# Mutating a minibinder against a bacterial DUF5615 family PIN-like protein

The target was a DUF5615 family PIN-like protein from bacteria.

Target sequence: MNFLADESCDFEVVRILRVAGHDVTSIAEVSPRLPDRSVIELAVRRKMILLTEDKDFGQLVYAGASPSGTVILLRFPANARAALPAAVTDLITQKGSELSGCFAVVQPGRVRITRMPGSSGRD

Starting binder sequence: SYTEEEMEELMEEFDKEFDLLMKLADKAKSPKLQKEIISFAFSRYNYYLDMEEEFYEEQRKNQ

A model of the two together, with the target as the first chain:
Amino acid sequence: MNFLADESCDFEVVRILRVAGHDVTSIAEVSPRLPDRSVIELAVRRKMILLTEDKDFGQLVYAGASPSGTVILLRFPANARAALPAAVTDLITQKGSELSGCFAVVQPGRVRITRMPGSSGRD
Amino acid sequence: SYTEEEMEELMEEFDKEFDLLMKLADKAKSPKLQKEIISFAFSRYNYYLDMEEEFYEEQRKNQ
């Protein structure tokens, strides 16, 4: 699978996904301080799954120019951070094929997946 | 203030609300209306996520 981790994403998530054999592009590594709009455009253009800890990305993606795409929002407080990498790999292993076009929220002991409406307009 | 059990029930209600708003957005007659419904849904959902985070932060500080 092909992932784009924005600058907010814990790098241990990037590392463990790469160990599992996924392609992960990290904004922190390749283009620090890239504006959010540019991160989103890259993810949509290259059909990457966006990994972020910034709750604003869901609205930016789905209420913005392109309402299609896959966003995984990671909501792990400091006291549960040790569980974050495993929670991501478990999600991908168990539900990865179902994530396309979905907004997923991952929290300690809780995963929420919502299929987002297409905005193809009238066809 | 909420108990942990009450917070969990409340978060389930918020999840249902988000799902219902996405179903309404899917039925929107125009791209503009669809975007407005999605934006509204995210504004409410993000507010509830922040409320949940504050609840658990307060629990830790009080224990």

Nothing was measured at the bench: all structures and effects on binding were computed predictions.

## Variant 1: K to F at position 35, I to A at 38, F to P at 42

This variant's predicted grip on the target was far looser than the starting design's. On the binder's second helix, K35 had rested against target A63, I38 against target Y62, A63 and P117, and F42 against target G58, Q59, Y62, F103 and M116. The variant could not be placed reliably, but losing nonpolar bulk and putting proline in a helix were plausible causes. The start remained the running best.

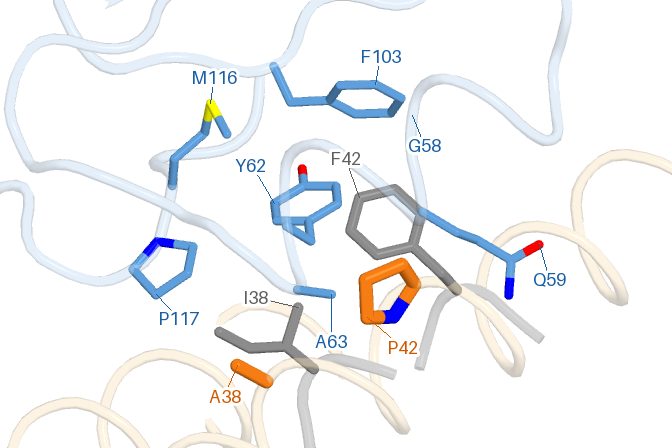
F to P at position 42 and I to A at 38 near target Y62 and F103, with old side chains gray, new ones orange and target residues blue. In every panel, a dashed line is a polar contact in that particular model; a bond that most other predictions lack is treated as absent in the text.

## Variant 2: F to V at position 18, M to W at 22, E to K at 52

These binder mutations greatly weakened predicted binding and were dropped. F18 and M22 had together covered target F103, T114, M116 and P117, while E52 had hydrogen-bonded to target Q107. No trustworthy pose emerged, so disrupted packing and the charge reversal both remained possible explanations.

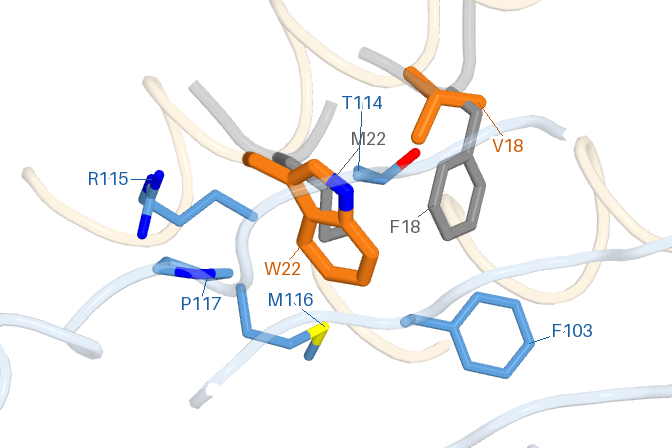
M to W at position 22 and F to V at 18, near target F103, T114 and M116.

## Variant 3: I to F at position 38, N to D at 46

If these mutations were made, binding would be expected to suffer, and neither was kept. F38 retained the isoleucine's partners and added target M116, and D46 gained a salt bridge to target K55. However, binder D19 lost its bonds to target R112 and T114, and L49 its backbone hydrogen bond to target R75. The larger ring may have nudged the binder out of position.

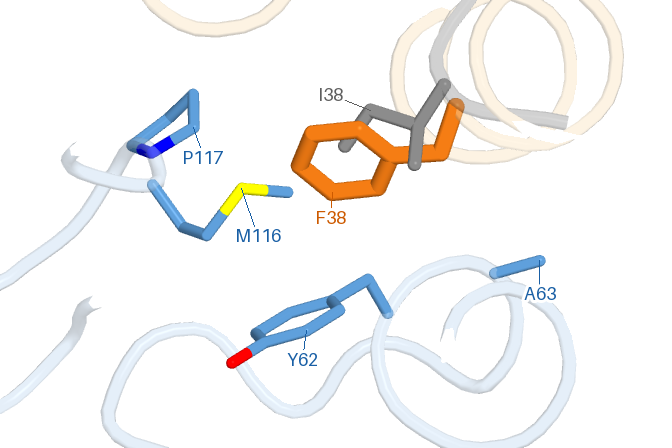
I to F at position 38, near target Y62, A63, M116 and P117.

## Variant 4: N to D at position 46, D to N at 50, E to P at 53

The modelled grip was looser than the running best's, which stood. Binder positions 50 and 53 gave up their salt bridges to target K55 and R75, respectively. D46 paired with target K55 instead, but lay near the like charge of target D56. Proline may also have strained the helix.

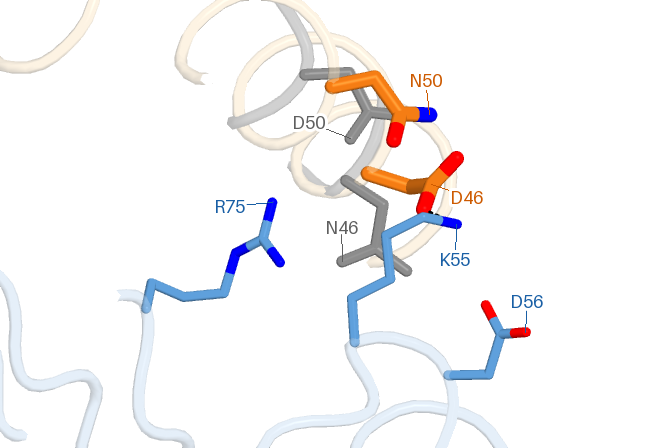
N to D at position 46 and D to N at 50, near target K55, D56 and R75.

## Variant 5: S to T at position 39, F to I at 42, R to N at 60

This set weakened computed binding and was discarded. I42 still met target G58, Q59 and Y62 but no longer reached F103 or M116, suggesting that the ring's span mattered. T39 traded a hydrogen bond to target Q59 for contact with target A63, and N60 only grazed target N79. Binder D19 also lost its salt bridge to target R112.

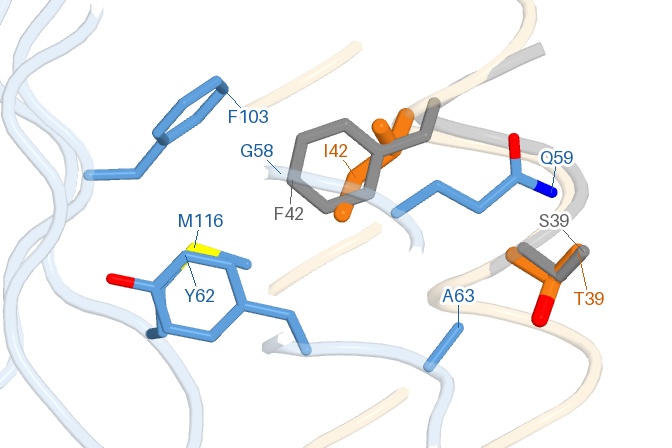
F to I at position 42 and S to T at 39, near target Q59, Y62, F103 and M116.

## Variant 6: I to Q at position 38, E to I at 53, R to E at 60

Making these mutations would probably compromise binding, according to the prediction, so the running best stayed. They put a polar group where I38 had met target Y62, A63 and P117, removed the acid paired with target R75, and reversed the charge beside target N79. Without a dependable pose, the cause stayed uncertain.

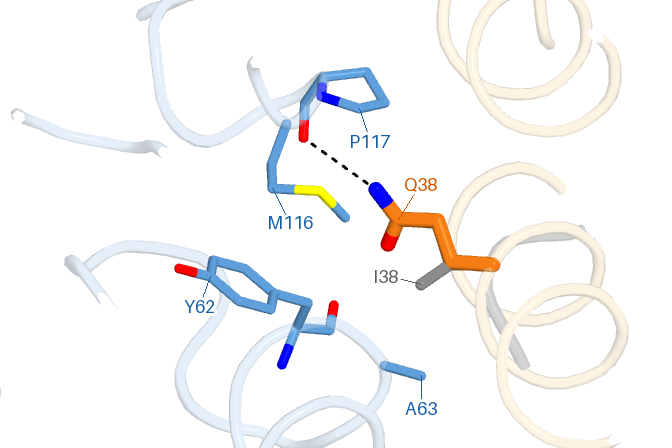
I to Q at position 38, near target Y62, A63 and P117.

## Variant 7: N to D at position 46, L to R at 49, R to S at 60

The predicted grip was about as tight as before, and the variant was not adopted. R49 lay against target K55 and R75, bringing like charges together, while D46 and S60 contributed little contact. Binder D50 lost its salt bridge to target K55, but E52 gained one to target R75, perhaps compensating.

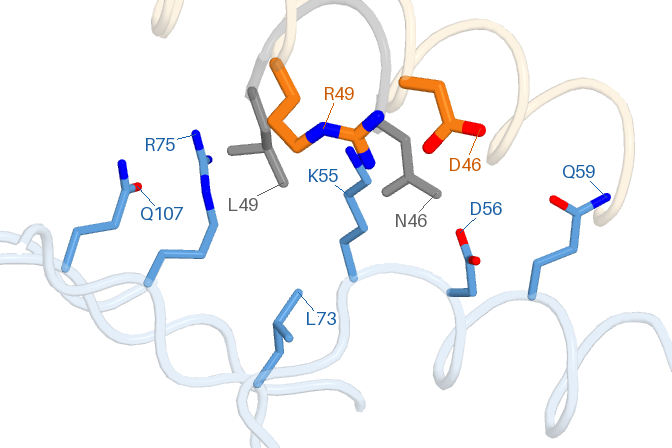
L to R at position 49 and N to D at 46, near target K55, Q59 and R75.

## Variant 8: Q to L at position 34, E to Q at 53

This pair left modelled binding about as it was and was not retained. Neutral Q53 lost the salt bridge to target R75, while binder L34 and A25 settled against target P117. The added nonpolar contact may have offset the lost charge pair.

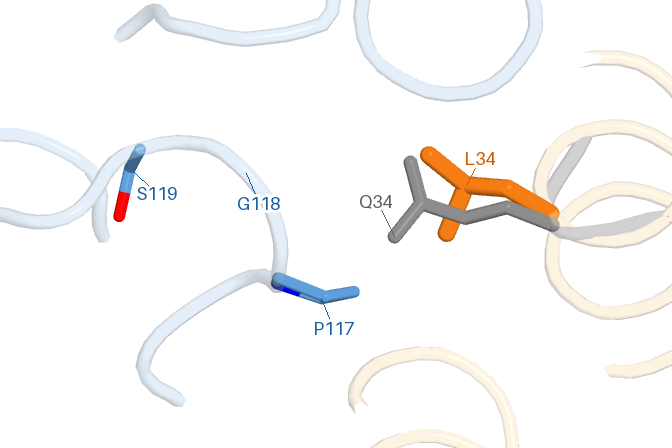
Q to L at position 34, near target P117 and G118.

## Variant 9: M to F at position 11, F to Y at 18, K to F at 35

With these mutations, binding would be expected to suffer badly, and all were dropped. M11 had only brushed target R110 and K35 had touched target A63, whereas F18 had sat against target F103, T114 and M116. A hydroxyl might have fitted that largely nonpolar patch poorly, but no reliable pose was available to check.

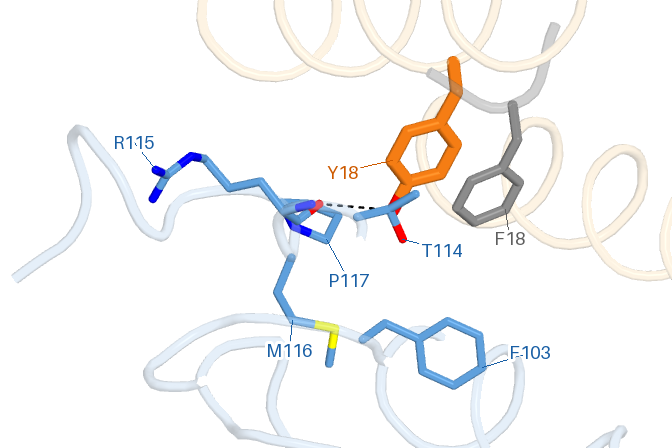
F to Y at position 18, near target F103, T114 and M116.

## Variant 10: I to A at position 38, S to K at 43, E to N at 53

The computed grip was looser, leaving the running best in place. The small A38 kept target Y62 but lost A63 and P117, N53 gave up the salt bridge to target R75, and K43 found no lasting partner. Either the packing or the charge loss could have been responsible.

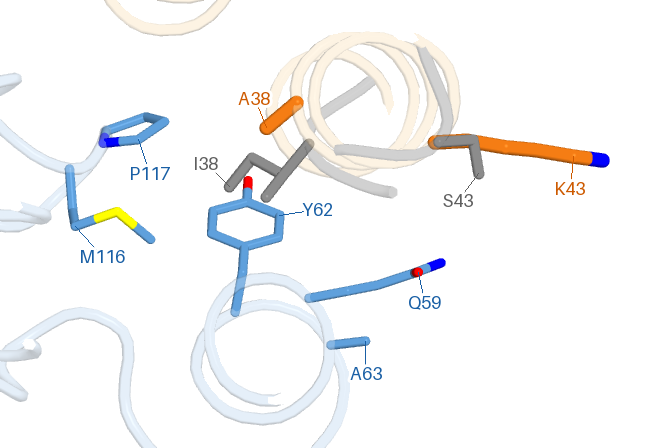
I to A at position 38 and S to K at 43, near target Q59, Y62 and P117.

## Variant 11: I to W at position 38, S to T at 43, E to H at 52

These mutations weakened predicted binding and were set aside. Their own contacts explained little, since each new residue kept its predecessor's partners. Elsewhere, hydrogen bonds from binder D19 to target T114 and from binder L49 to target R75 disappeared. The F38 variant had lost these too, hinting that a bulky ring here shifted the binder.

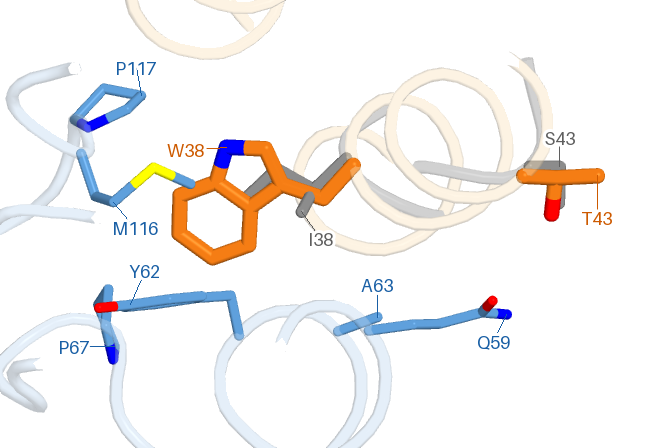
I to W at position 38 and S to T at 43, near target Q59, Y62 and P117.

## Variant 12: E to Q at position 52, E to D at 53

If this pair were introduced, binding would be expected to improve greatly, and the variant became the running best. Q52 kept the hydrogen bond to target Q107 and added one to target R75, with which the shorter D53 still formed a salt bridge. An amide beside a short acid may have suited that arginine better than two glutamates, though neither mutation was tested alone.

Further along the helix, binder K35 and S39 gained backbone hydrogen bonds with target G64 and Q59, respectively, while binder Y45 left target F103 and V105.

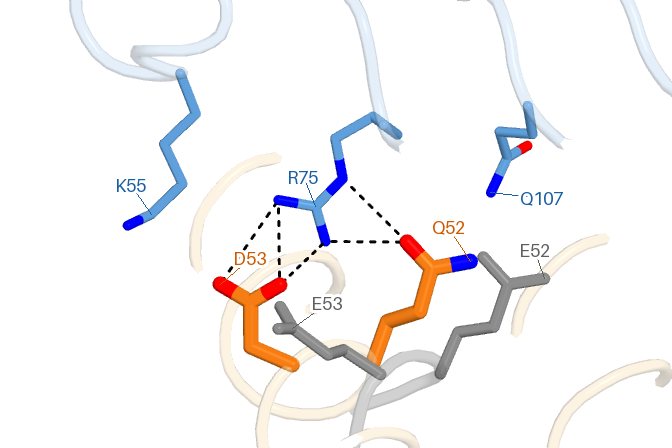
E to Q at position 52 and E to D at 53, near target K55, R75 and Q107.

## Variant 13: M to N at position 11, D to S at 15, K to D at 16

The predicted grip was tighter again, and these mutations joined Q52 and D53 in the running best. S15 surrendered salt bridges to target R110 and R112, but D16 formed one with R112 where the lysine had lacked a steady partner. N11 hydrogen-bonded to target Q107 as binder Q52 let go of it, and D53 gained a salt bridge to target K55. Replacing a positive charge near the target's arginines plausibly helped, although the credit could not be divided.

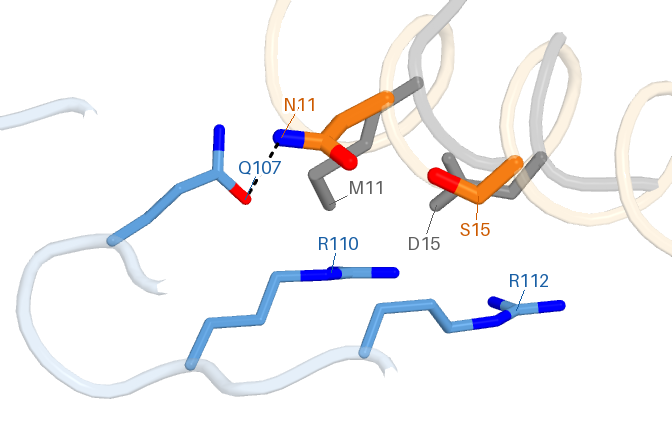
D to S at position 15 and M to N at 11, near target Q107, R110 and R112.

## Variant 14: F to E at position 18, L to I at 49

This pair sharply weakened modelled binding and was discarded. E18 hydrogen-bonded to target Y62 but abandoned F103, T114 and M116, a patch probably ill suited to a charge. I49 lost contact with target K55 and the backbone hydrogen bond to target R75. Binder N11 and D16 also lost their bonds to target Q107 and R112.

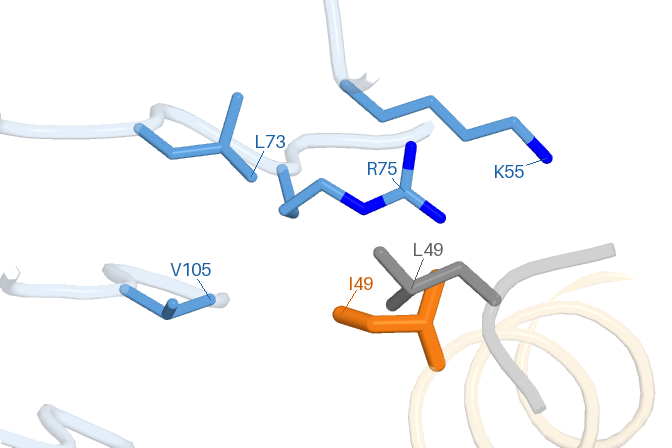
L to I at position 49, near target K55, L73, R75 and V105.

## Variant 15: D to E at position 26, S to D at 43, Y to H at 56

Were these mutations made, predicted binding would be largely untouched, so the running best stood. D43 gained a hydrogen bond to target Q59, E26 drew back from target P117, and H56 lay against target P77 as the tyrosine had. Small gains and losses may have cancelled.

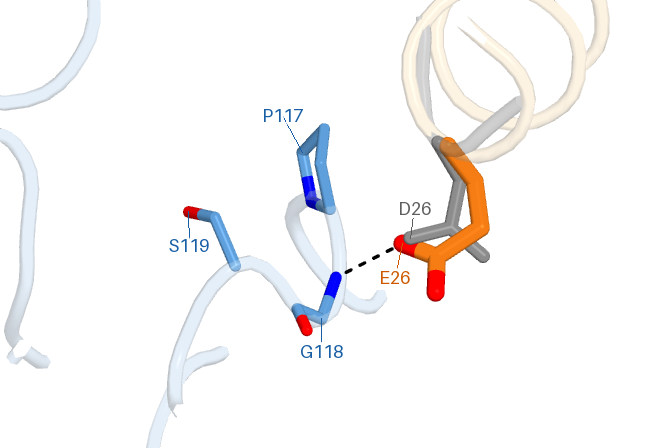
D to E at position 26, near target P117, G118 and S119.

## Variant 16: E to D at position 12, D to E at 19

The computed grip was neither clearly tighter nor looser, and neither mutation was kept. D12 paired with target R110 and now also R112. E19 kept the salt bridge to target R112 but lost the hydrogen bond to target T114. Charge seemed to matter more than length here.

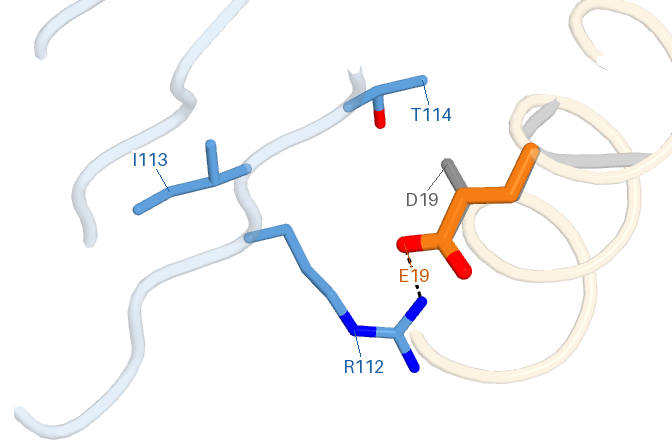
D to E at position 19, near target R112 and T114.

## Variant 17: E to D at position 8, D to E at 26, Y to H at 56

This set left predicted binding essentially as it was and was not carried forward. D8 gained a salt bridge to target R110, E26 only skimmed target P117, and H56 stayed on target P77. The new bridge perhaps added little because binder E12 already engaged that arginine.

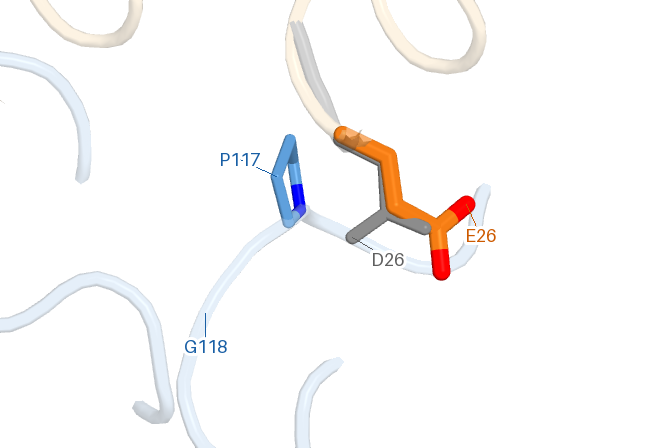
D to E at position 26, near target P117 and G118.

## Variant 18: D to E at position 19, D to E at 26

If both acids were lengthened, binding would be expected to change little, and the running best stayed. E19 again held target R112 without the hydrogen bond to target T114. E26 exchanged contact with target P117 for a hydrogen bond to the backbone of target G118, apparently an even trade overall.

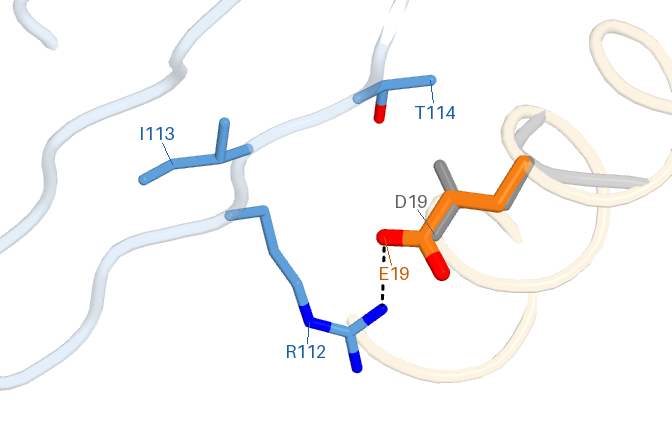
D to E at position 19, near target R112, I113 and T114.

## Variant 19: F to S at position 18, I to V at 38, Q to S at 52

This variant's modelled grip was far looser, and it was dropped. S18 hydrogen-bonded to target R112 but no longer covered F103, T114 and M116. V38 kept the isoleucine's partners, and S52 bonded to target Q107 instead of R75. Binder N11, D16 and D19 also lost polar contacts. Removal of the ring was the likeliest cause, though it was not isolated.

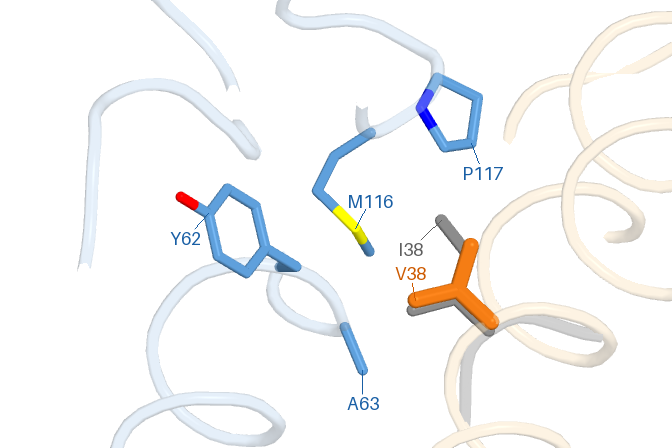
I to V at position 38, near target Y62, A63 and P117.

## The final design

Variant 13 was the overall best, with far better predicted binding than the start and a confidently modelled interface. It carried M to N at position 11, D to S at 15, K to D at 16, E to Q at 52 and E to D at 53.

Final binder sequence: SYTEEEMEELNEEFSDEFDLLMKLADKAKSPKLQKEIISFAFSRYNYYLDMQDEFYEEQRKNQ

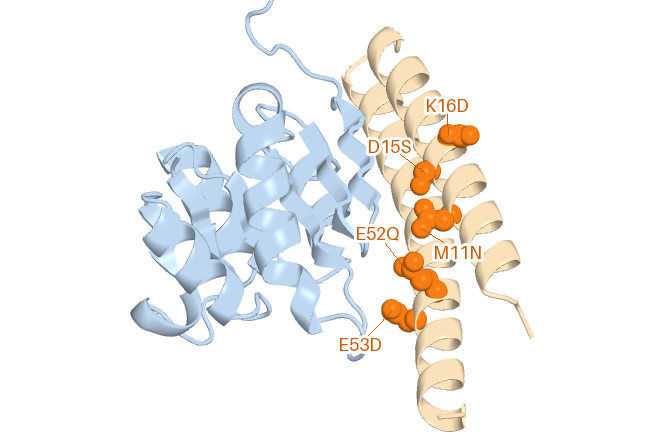
The final complex, with the target pale blue, the binder pale orange and side chains differing from the start as orange spheres.

## What this target wanted from a binder

The predictions favored a nonpolar center of binder F18, M22, I38 and F42 over target Y62, F103, M116 and P117. Every variant that altered this center fared worse, and all that replaced F18 fared far worse, although each carried other mutations too.

On one flank, they favored acids at binder positions 12, 16 and 19 facing target R110 and R112, together with a small S15 and with N11 bonding to target Q107. On the other, they favored L49, the amide Q52 and the short acids D50 and D53 around target K55 and R75. Either acid seemed acceptable at binder positions 8, 12, 19 and 26, and an extra salt bridge did not guarantee a gain.

The predictions argued against replacing the binder's phenylalanines at 18 and 42, putting a tiny, polar or aromatic side chain at 38, and introducing proline into the second helix.